Q: The target is a UPF0033 domain-containing protein from Pseudomonadota. Its largely helical site mixes nonpolar side chains, including a tryptophan, with several arginines and a glutamate. How can a nanobody cover the greasy parts while accommodating the charges?

The target sequence is: MTHIDARGMRCPWPAIRLARALRDGATMVEIEADDPRAAGELTSAASAVGARLEVVREGLFRIER

The starting nanobody is: EVQLVESGGGLVQPGRSLTLSCAASGFTVSSRVMGWYRQAPGKQRELVAAIFAAFRFAADSVKGRFTISRDNAKNSIYLQMNSLRPEDTALYYCALDNDSNETPDSPPVAYWGQGTQVTVSS

In silico complex, binder last:
């Protein structure tokens, strides 16, 4: 499992970090992000590659494919 | 060798549209994160839009007006700029994302184009 700490990052940087991990072959990623727009952008980034996103808790997301 | 060549800039009146193009060589645009940045005089270079696979981002200041797109056959990305405003005046750069950027302090861009000037003036 790849873990990304994107707290303090403004969008789109959390989504870009996720996109890089998925491109590099990660199949399960947990990412922490606190920008209010991050959930929507992380969902879009996951969907772009057919991955699923789960909200584990506010500010913590899990992406699996 | 990576090269990014921007075109399509110019002088336009407010409310008009322009399409910027970025022809890439040395890599396949469909496999990378790419973006458009801009730098106005006296300001820092800022991310305007980004694209990866089906994911697209536009900065809040241009959301709803600017659209990034990709043509894989031409190995190119584009920025459609509608409803242009004087504050959009800047040098616009095509950028290839830094594959090694794993922290917020790492440089976000591996390669820059030369830039194409967009001037919006009445």
């Amino acid at each position: 499992m790849t873990h990304i700490d994107a707290r303090g990052m403004r969008c789109p940087w959390p989504a870009i970090r996720l996109a890089r991990a998925l491109r590099d072959g990660a199949t399960m990623v947990e990412i922490e992000a606190d920008d209010p727009r991050a959930a929507g952008e992380l969902t879009s980034a996951a969907s772009a590659v057919g991955a699923r996103l789960e909200v584990v808790r506010e500010g913590l997301f899990r992406i699996e494919r | 060798e990576v090269q990014l060549v921007e075109s399509g800039g110019g002088l336009v009146q407010p409310g008009r549209s322009l399409t910027l193009s970025c022809a890439a060589s040395g890599f396949t645009v469909s496999s990378r994160v790419m973006g458009w940045y801009r730098q106005a005089p006296g300001k820092q270079r800022e991310l305007v839009a980004a694209i990866f696979a089906a994911f697209r981002f536009a900065a809040d200041s241009v959301k709803g007006r600017f659209t990034i797109s990709r043509d894989n056959a031409k190995n190119s990305i584009y920025l459609q700029m509608n409803s242009l405003r004087p504050e959009d005046t800047a040098l616009y750069y095509c950028a290839l994302d830094n594959d090694s950027n794993e922290t917020p302090d790492s440089p976000p861009v591996a390669y820059w184009g030369q830039g194409t000037q967009v001037t919006v003036s009445s």

A: Comparing variants helps, each made from the best design so far and judged against it. All structures and binding effects here are computed, not measured. Numbering runs sequentially along each chain and follows no antibody scheme.

Q: The binder's Phe57, in CDR2, rests against the target's Cys11, Pro12 and Glu41. What does F57I do?

A: Predicted affinity falls. The complex cannot be modelled with confidence, so the contacts of Ile57 are unknown, and blaming the missing ring is tentative.

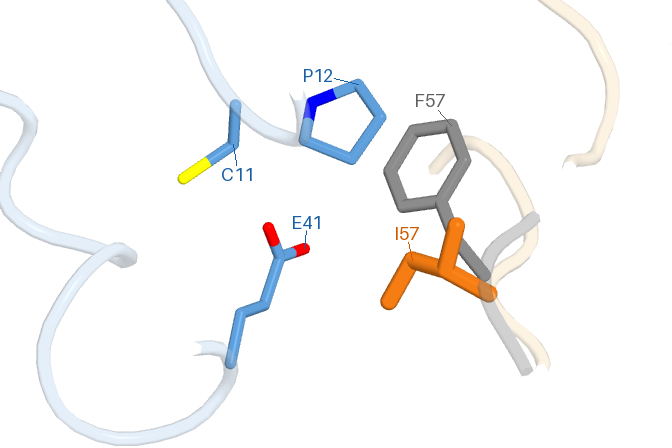
F57I is shown with the old side chain in gray, the new one in orange, and the target's Cys11, Pro12 and Glu41 in blue. Here and below, any dashes link polar atoms that lie close in one sampled model; the text counts only contacts that most of the models share.

Q: And F57L, replacing the same ring with leucine?

A: That is also a predicted loss, again without a reliable placement. Leucine is hydrophobic too, so the ring's size or flatness may matter.

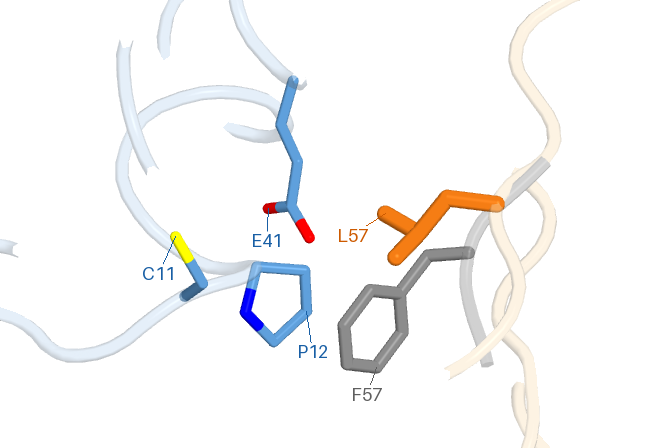
F57L is shown with the target's Cys11, Pro12 and Glu41.

Q: In CDR3, Asp97 forms a salt bridge with the target's Arg20. What happens with D97F?

A: It brings a large predicted gain and becomes the best design so far. Phe97 lies against the target's Trp13, and the binder shifts. Its Lys63 gains a salt bridge to the target's Glu41, while its Asp99 and Pro104 leave the target's Arg23 and Met9, respectively. Covering the tryptophan probably helps, though the repositioning may contribute too.

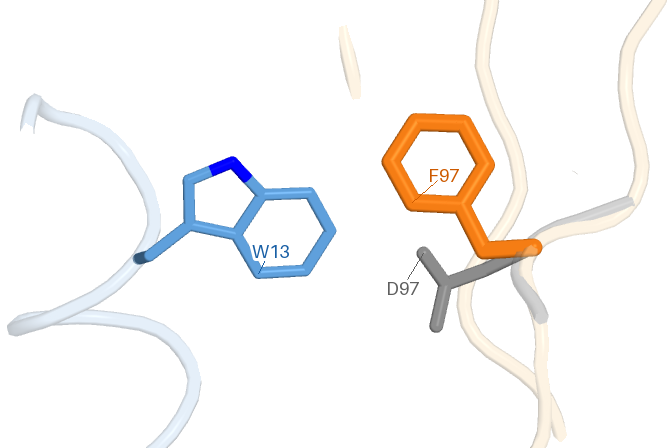
D97F is shown by the target's Trp13, with the old binder laid onto the new pose.

Q: The binder's Pro108, also in CDR3, touches that tryptophan too. How does P108M fare?

A: Predicted affinity drops. Met108 finds no lasting partner and the binder's Ala54 leaves the target's Ala48, although Pro104 regains the target's Met9. Proline's rigid ring may hold the loop against the tryptophan better than a flexible chain does.

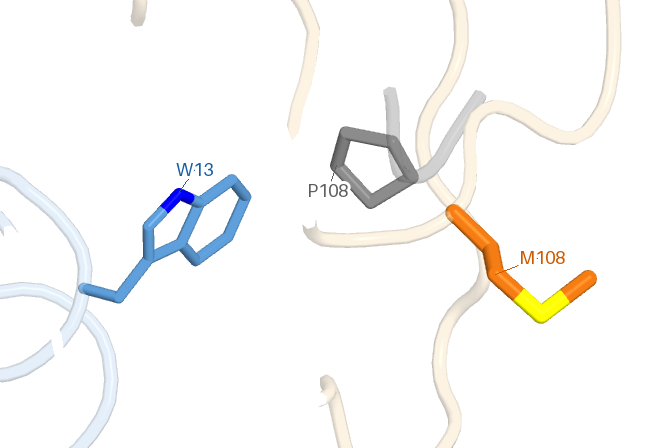
P108M is shown beside the target's Trp13.

Q: Ser100 in CDR3 only grazes the target's Arg20. What about S100R?

A: The prediction is essentially unchanged, so serine stays. Arg100 makes no stable contact, and the binder's Asn101 loses a hydrogen bond to the target's Arg20, apparently at little cost.

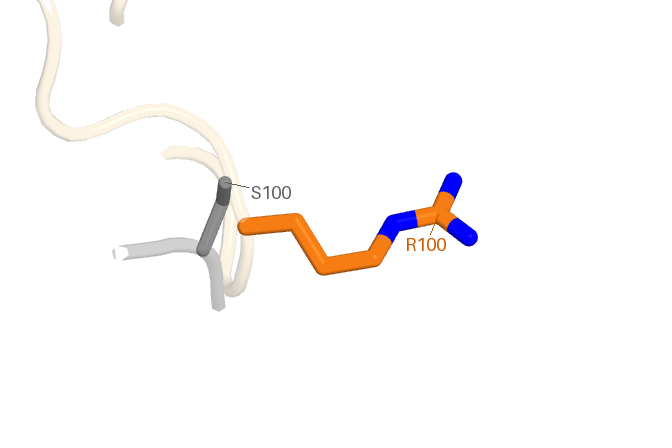
S100R is shown with no target residue close enough to draw.

Q: Ala59 in CDR2 brushes the target's Arg37. Does A59V change anything?

A: Predicted affinity holds level, and the mutation is not kept. Val59 does not settle against the target, so its extra bulk probably buries little. The binder's Asn101 again loses its hydrogen bond.

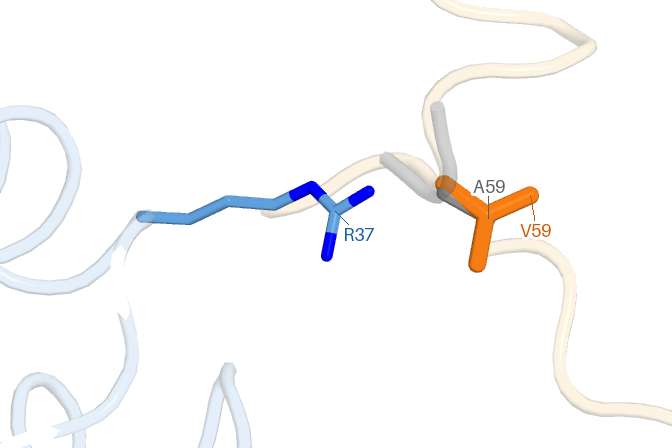
A59V is shown near the target's Arg37.

Q: The binder's Phe97 sits on the target's Trp13. What does F97R give?

A: A predicted loss. Arg97 still lies against the tryptophan, so the contacts alone do not explain it.

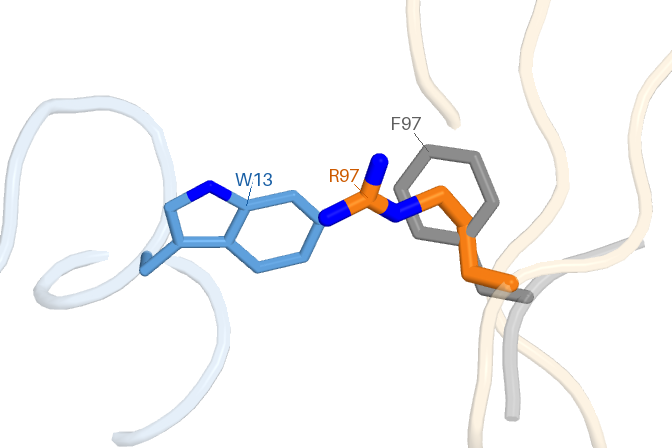
F97R is shown with the target's Trp13.

Q: Phe55 in CDR2 nestles among the target's Pro12, Ala15, Ile16, Glu41, Ser44 and Ala45. What follows from F55M?

A: Predicted affinity falls sharply. Of those partners, Met55 keeps only Ala15 and Ile16, and the binder's Lys63 loses its salt bridge. The binder's Ser31 and Asn98 gain backbone hydrogen bonds to the target's Arg23 and Arg20, and its Pro104 reaches the target's Met9, but these do not compensate. A slender chain likely underfills the space the ring occupies.

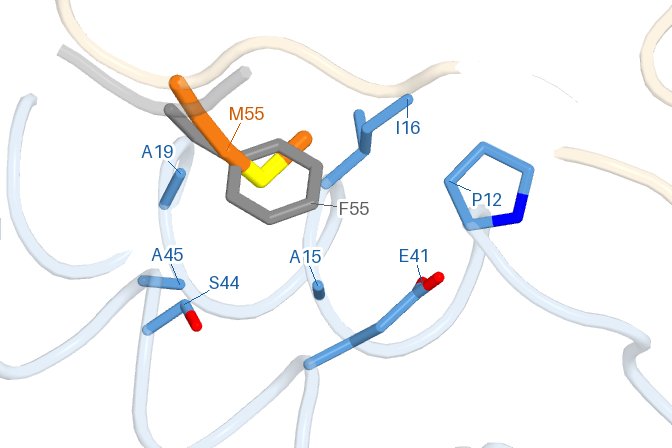
F55M is shown among the target's Pro12, Ala15, Ile16, Ala19, Glu41, Ser44 and Ala45.

Q: The binder's Phe57 now touches the target's Arg37 as well as Cys11, Pro12 and Glu41. What about F57V?

A: The predicted loss is large. Val57 retains only Glu41, and the binder's Ala54, Phe55 and Lys63 lose their respective contacts with the target's Ala48, Pro12 and Glu41. Its Phe97 picks up the target's Pro12, and its Asp99 gains a backbone hydrogen bond to the target's Arg20. Together with isoleucine and leucine, this suggests that the ring helps seat CDR2.

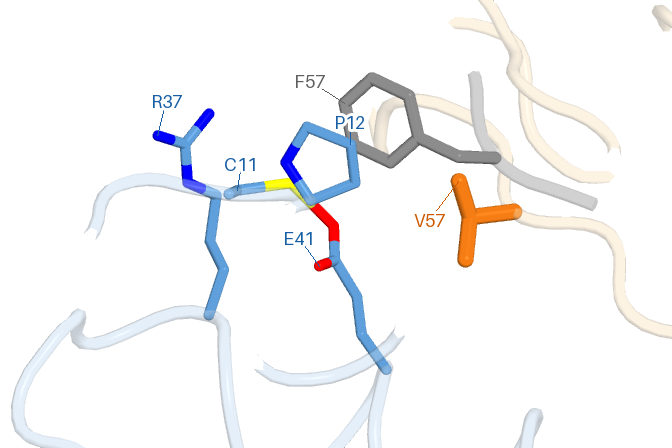
F57V is shown with the target's Cys11, Pro12, Arg37 and Glu41.

Q: Back at the binder's Phe97, against the target's Trp13, how does F97K compare?

A: It comes out about even in predicted affinity, and Phe97 stays. Lys97 rests on the tryptophan, joined by the binder's Ser106. An aromatic ring therefore seems unnecessary here, perhaps because lysine's hydrocarbon stretch also covers the indole. Why arginine does less well remains unclear.

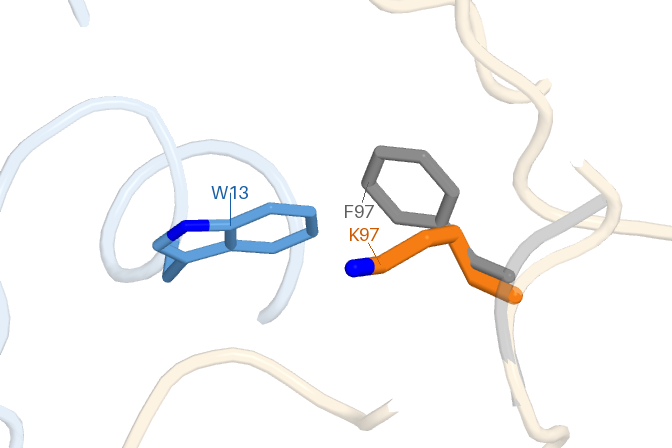
F97K is shown against the target's Trp13.

Q: Phe52 in CDR2 lies across the target's Ala19, Arg20 and Arg23. What does the added hydroxyl of F52Y do?

A: It lowers predicted affinity. Tyr52 keeps Ala19 and Arg23 and hydrogen-bonds to the latter, but leaves Arg20. The binder's Asn98 gains a backbone hydrogen bond to the target's Arg20, and its Asp99 a salt bridge to the target's Arg23, while its Lys63 bridge and Asn101 hydrogen bond disappear. Accommodating the hydroxyl may cost more than the new bonds repay.

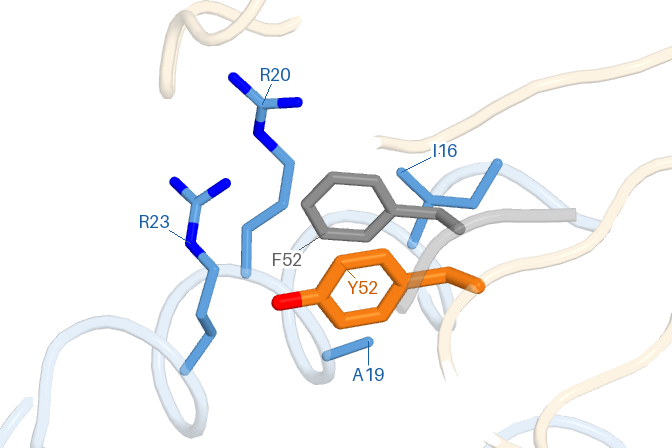
F52Y is shown with the target's Ile16, Ala19, Arg20 and Arg23.

Q: What about A59E, where the binder's alanine just reaches the target's Arg37?

A: There is no clear predicted change, so alanine remains. Glu59 does form a salt bridge with that arginine, but the attraction may only offset the cost of taking water from both charges.

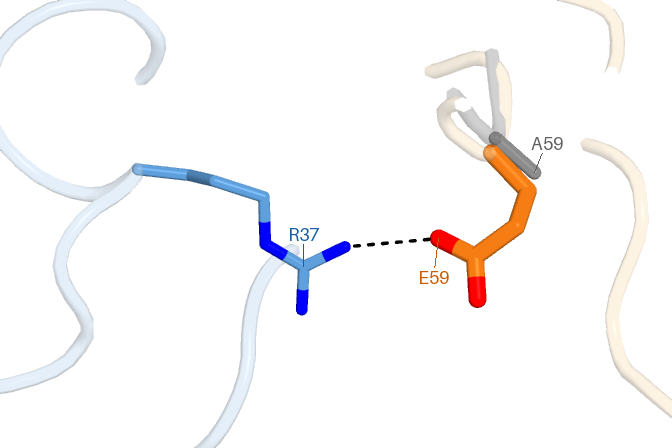
A59E is shown beside the target's Arg37.

Q: And F52L, replacing the binder's ring over the target's Ala19, Arg20 and Arg23?

A: Predicted affinity declines. Leu52 keeps Ala19 and Arg20 but misses Arg23, and the binder's Phe55 slips off the target's Pro12. The binder's Ser31 and Asn98 gain backbone hydrogen bonds to those arginines, yet leucine seems too small to replace the ring.

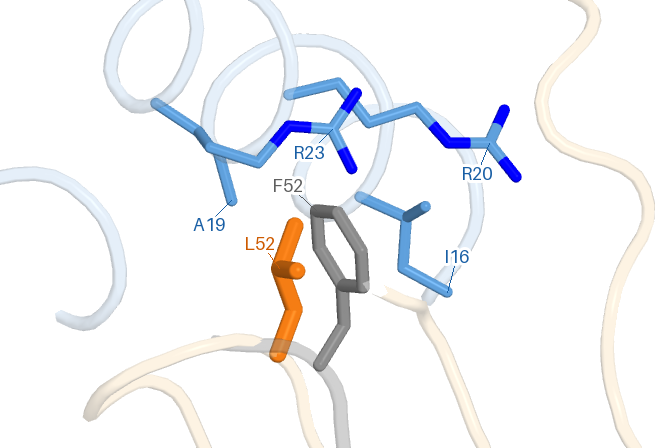
F52L is shown with the target's Ile16, Ala19, Arg20 and Arg23.

Q: Pro104 in CDR3 has only a glancing contact with the target's Trp13. What does P104S do?

A: Predicted affinity rises, making this the best design so far. Ser104 merely skims the target's Met9, and the binder's Asn101 loses its hydrogen bond to the target's Arg20, so the contacts do not explain the gain. Removing proline might let the loop relax.

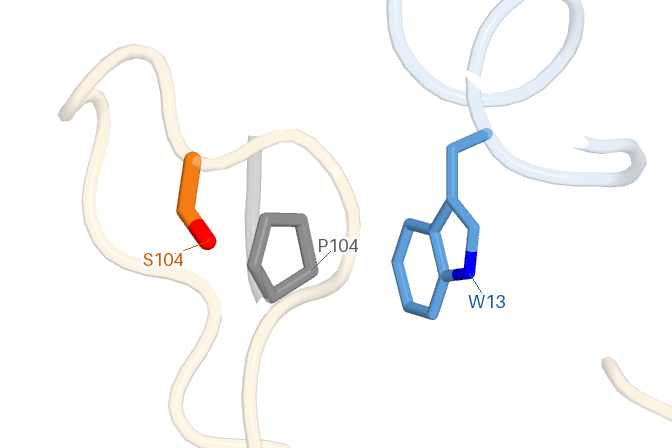
P104S is shown near the target's Trp13.

Q: The binder's Phe55 still sits among the target's Pro12, Ala15, Ile16, Glu41, Ser44 and Ala45. How does F55Y fare?

A: It gives a predicted gain and is carried forward with D97F and P104S. Tyr55 hydrogen-bonds to Glu41 and stays against the other partners. The likely advantage is that the ring still fills the space while its hydroxyl finds a carboxylate within reach.

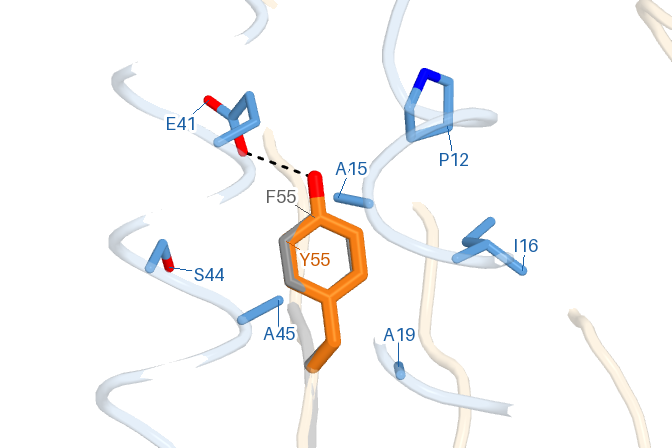
F55Y is shown among the target's Pro12, Ala15, Ile16, Ala19, Glu41, Ser44 and Ala45.

Q: Ser30 in CDR1 lightly touches the target's Arg23. What comes of S30R?

A: Predicted affinity hardly moves, and serine is retained. Arg30 has no persistent partner on the target and may simply face solvent.

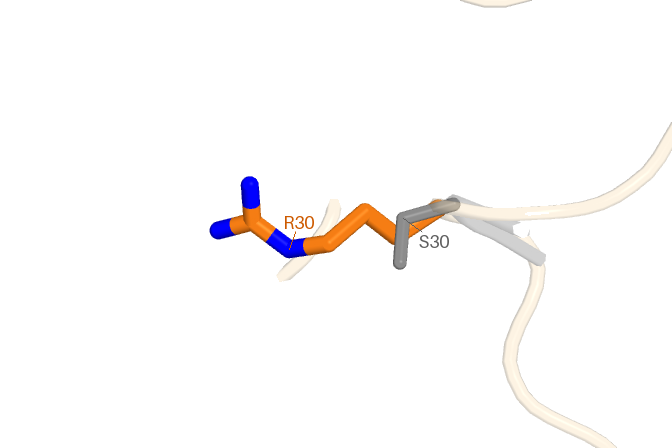
S30R is shown with no target residue near enough to draw.

Q: Glu102 in CDR3 has a backbone hydrogen bond with the target's Arg17. What about E102D?

A: Neither a gain nor a loss is predicted, so glutamate stays. Asp102 only grazes that arginine, while the binder's Ser106 gains a hydrogen bond to the target's Trp13. The changes may cancel.

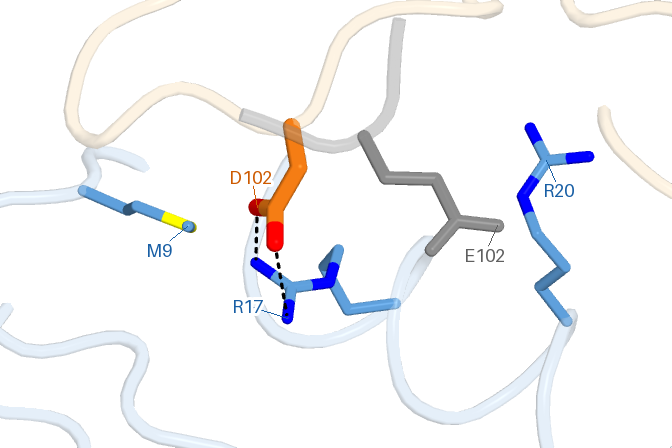
E102D is shown with the target's Met9, Arg17 and Arg20.

Q: The binder's Phe52 now contacts the target's Ile16 along with Ala19, Arg20 and Arg23. What does F52W do?

A: Predicted affinity falls steeply. Trp52 keeps all but Ile16, while the binder's Lys63 and Asp105 lose the target's Glu41 and Met9, respectively. The larger ring probably fits poorly and disturbs the wider interface.

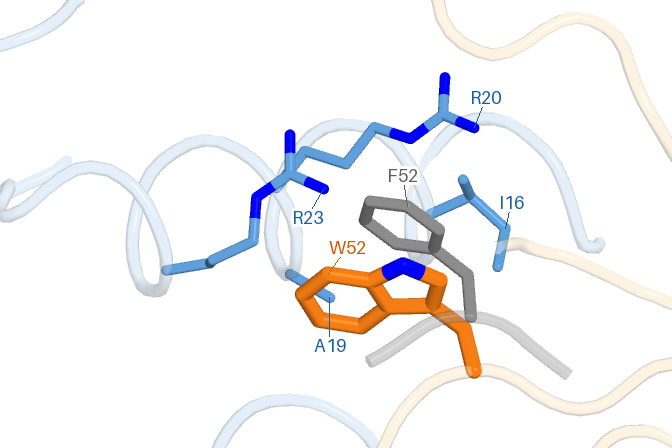
F52W is shown with the target's Ile16, Ala19, Arg20 and Arg23.

Q: Which design is best overall?

A: The one carrying D97F, P104S and F55Y, with a large predicted gain over the start and a confidently modelled interface.

Its sequence is: EVQLVESGGGLVQPGRSLTLSCAASGFTVSSRVMGWYRQAPGKQRELVAAIFAAYRFAADSVKGRFTISRDNAKNSIYLQMNSLRPEDTALYYCALFNDSNETSDSPPVAYWGQGTQVTVSS

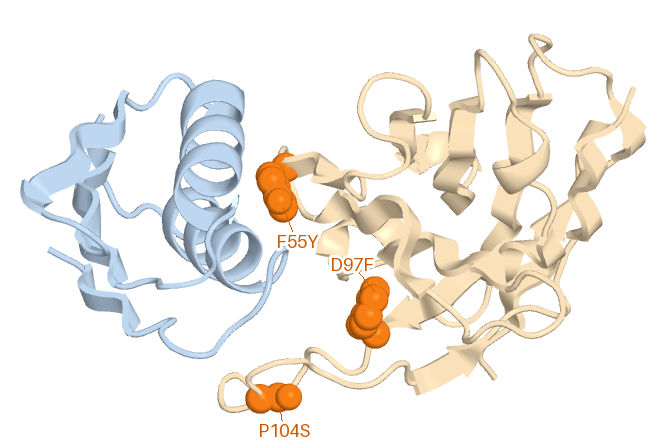
The whole final complex is shown with the target in pale blue, the binder in pale orange, and the side chains changed by F55Y, D97F and P104S as orange spheres.

Q: So what does this target want from a binder?

A: The predictions favor a core of well-fitted aromatic rings in CDR2. Phe52 spans the target's Ile16, Ala19, Arg20 and Arg23, and does better than leucine, tyrosine or tryptophan. Position 55 favors a ring among the target's Pro12, Ala15, Ile16, Ser44 and Ala45, preferably tyrosine, which also bonds to Glu41. Phe57 covers the target's Cys11 and Pro12, where the smaller aliphatic replacements all bring predicted losses.

In CDR3, they favor phenylalanine or lysine at position 97, lying against the target's Trp13, over aspartate or arginine. Proline is preferred to methionine at 108, but serine to proline at 104.

Around this core, the binder's Asp60, Lys63 and Asp99 form modelled salt bridges with the target's Arg37, Glu41 and Arg20, though no mutation tests them directly. Extra charges at binder positions 30, 59 and 100 bring no predicted benefit. Above all, the predictions argue against shrinking the CDR2 rings, enlarging the one at 52, or giving up their fit for a new polar contact.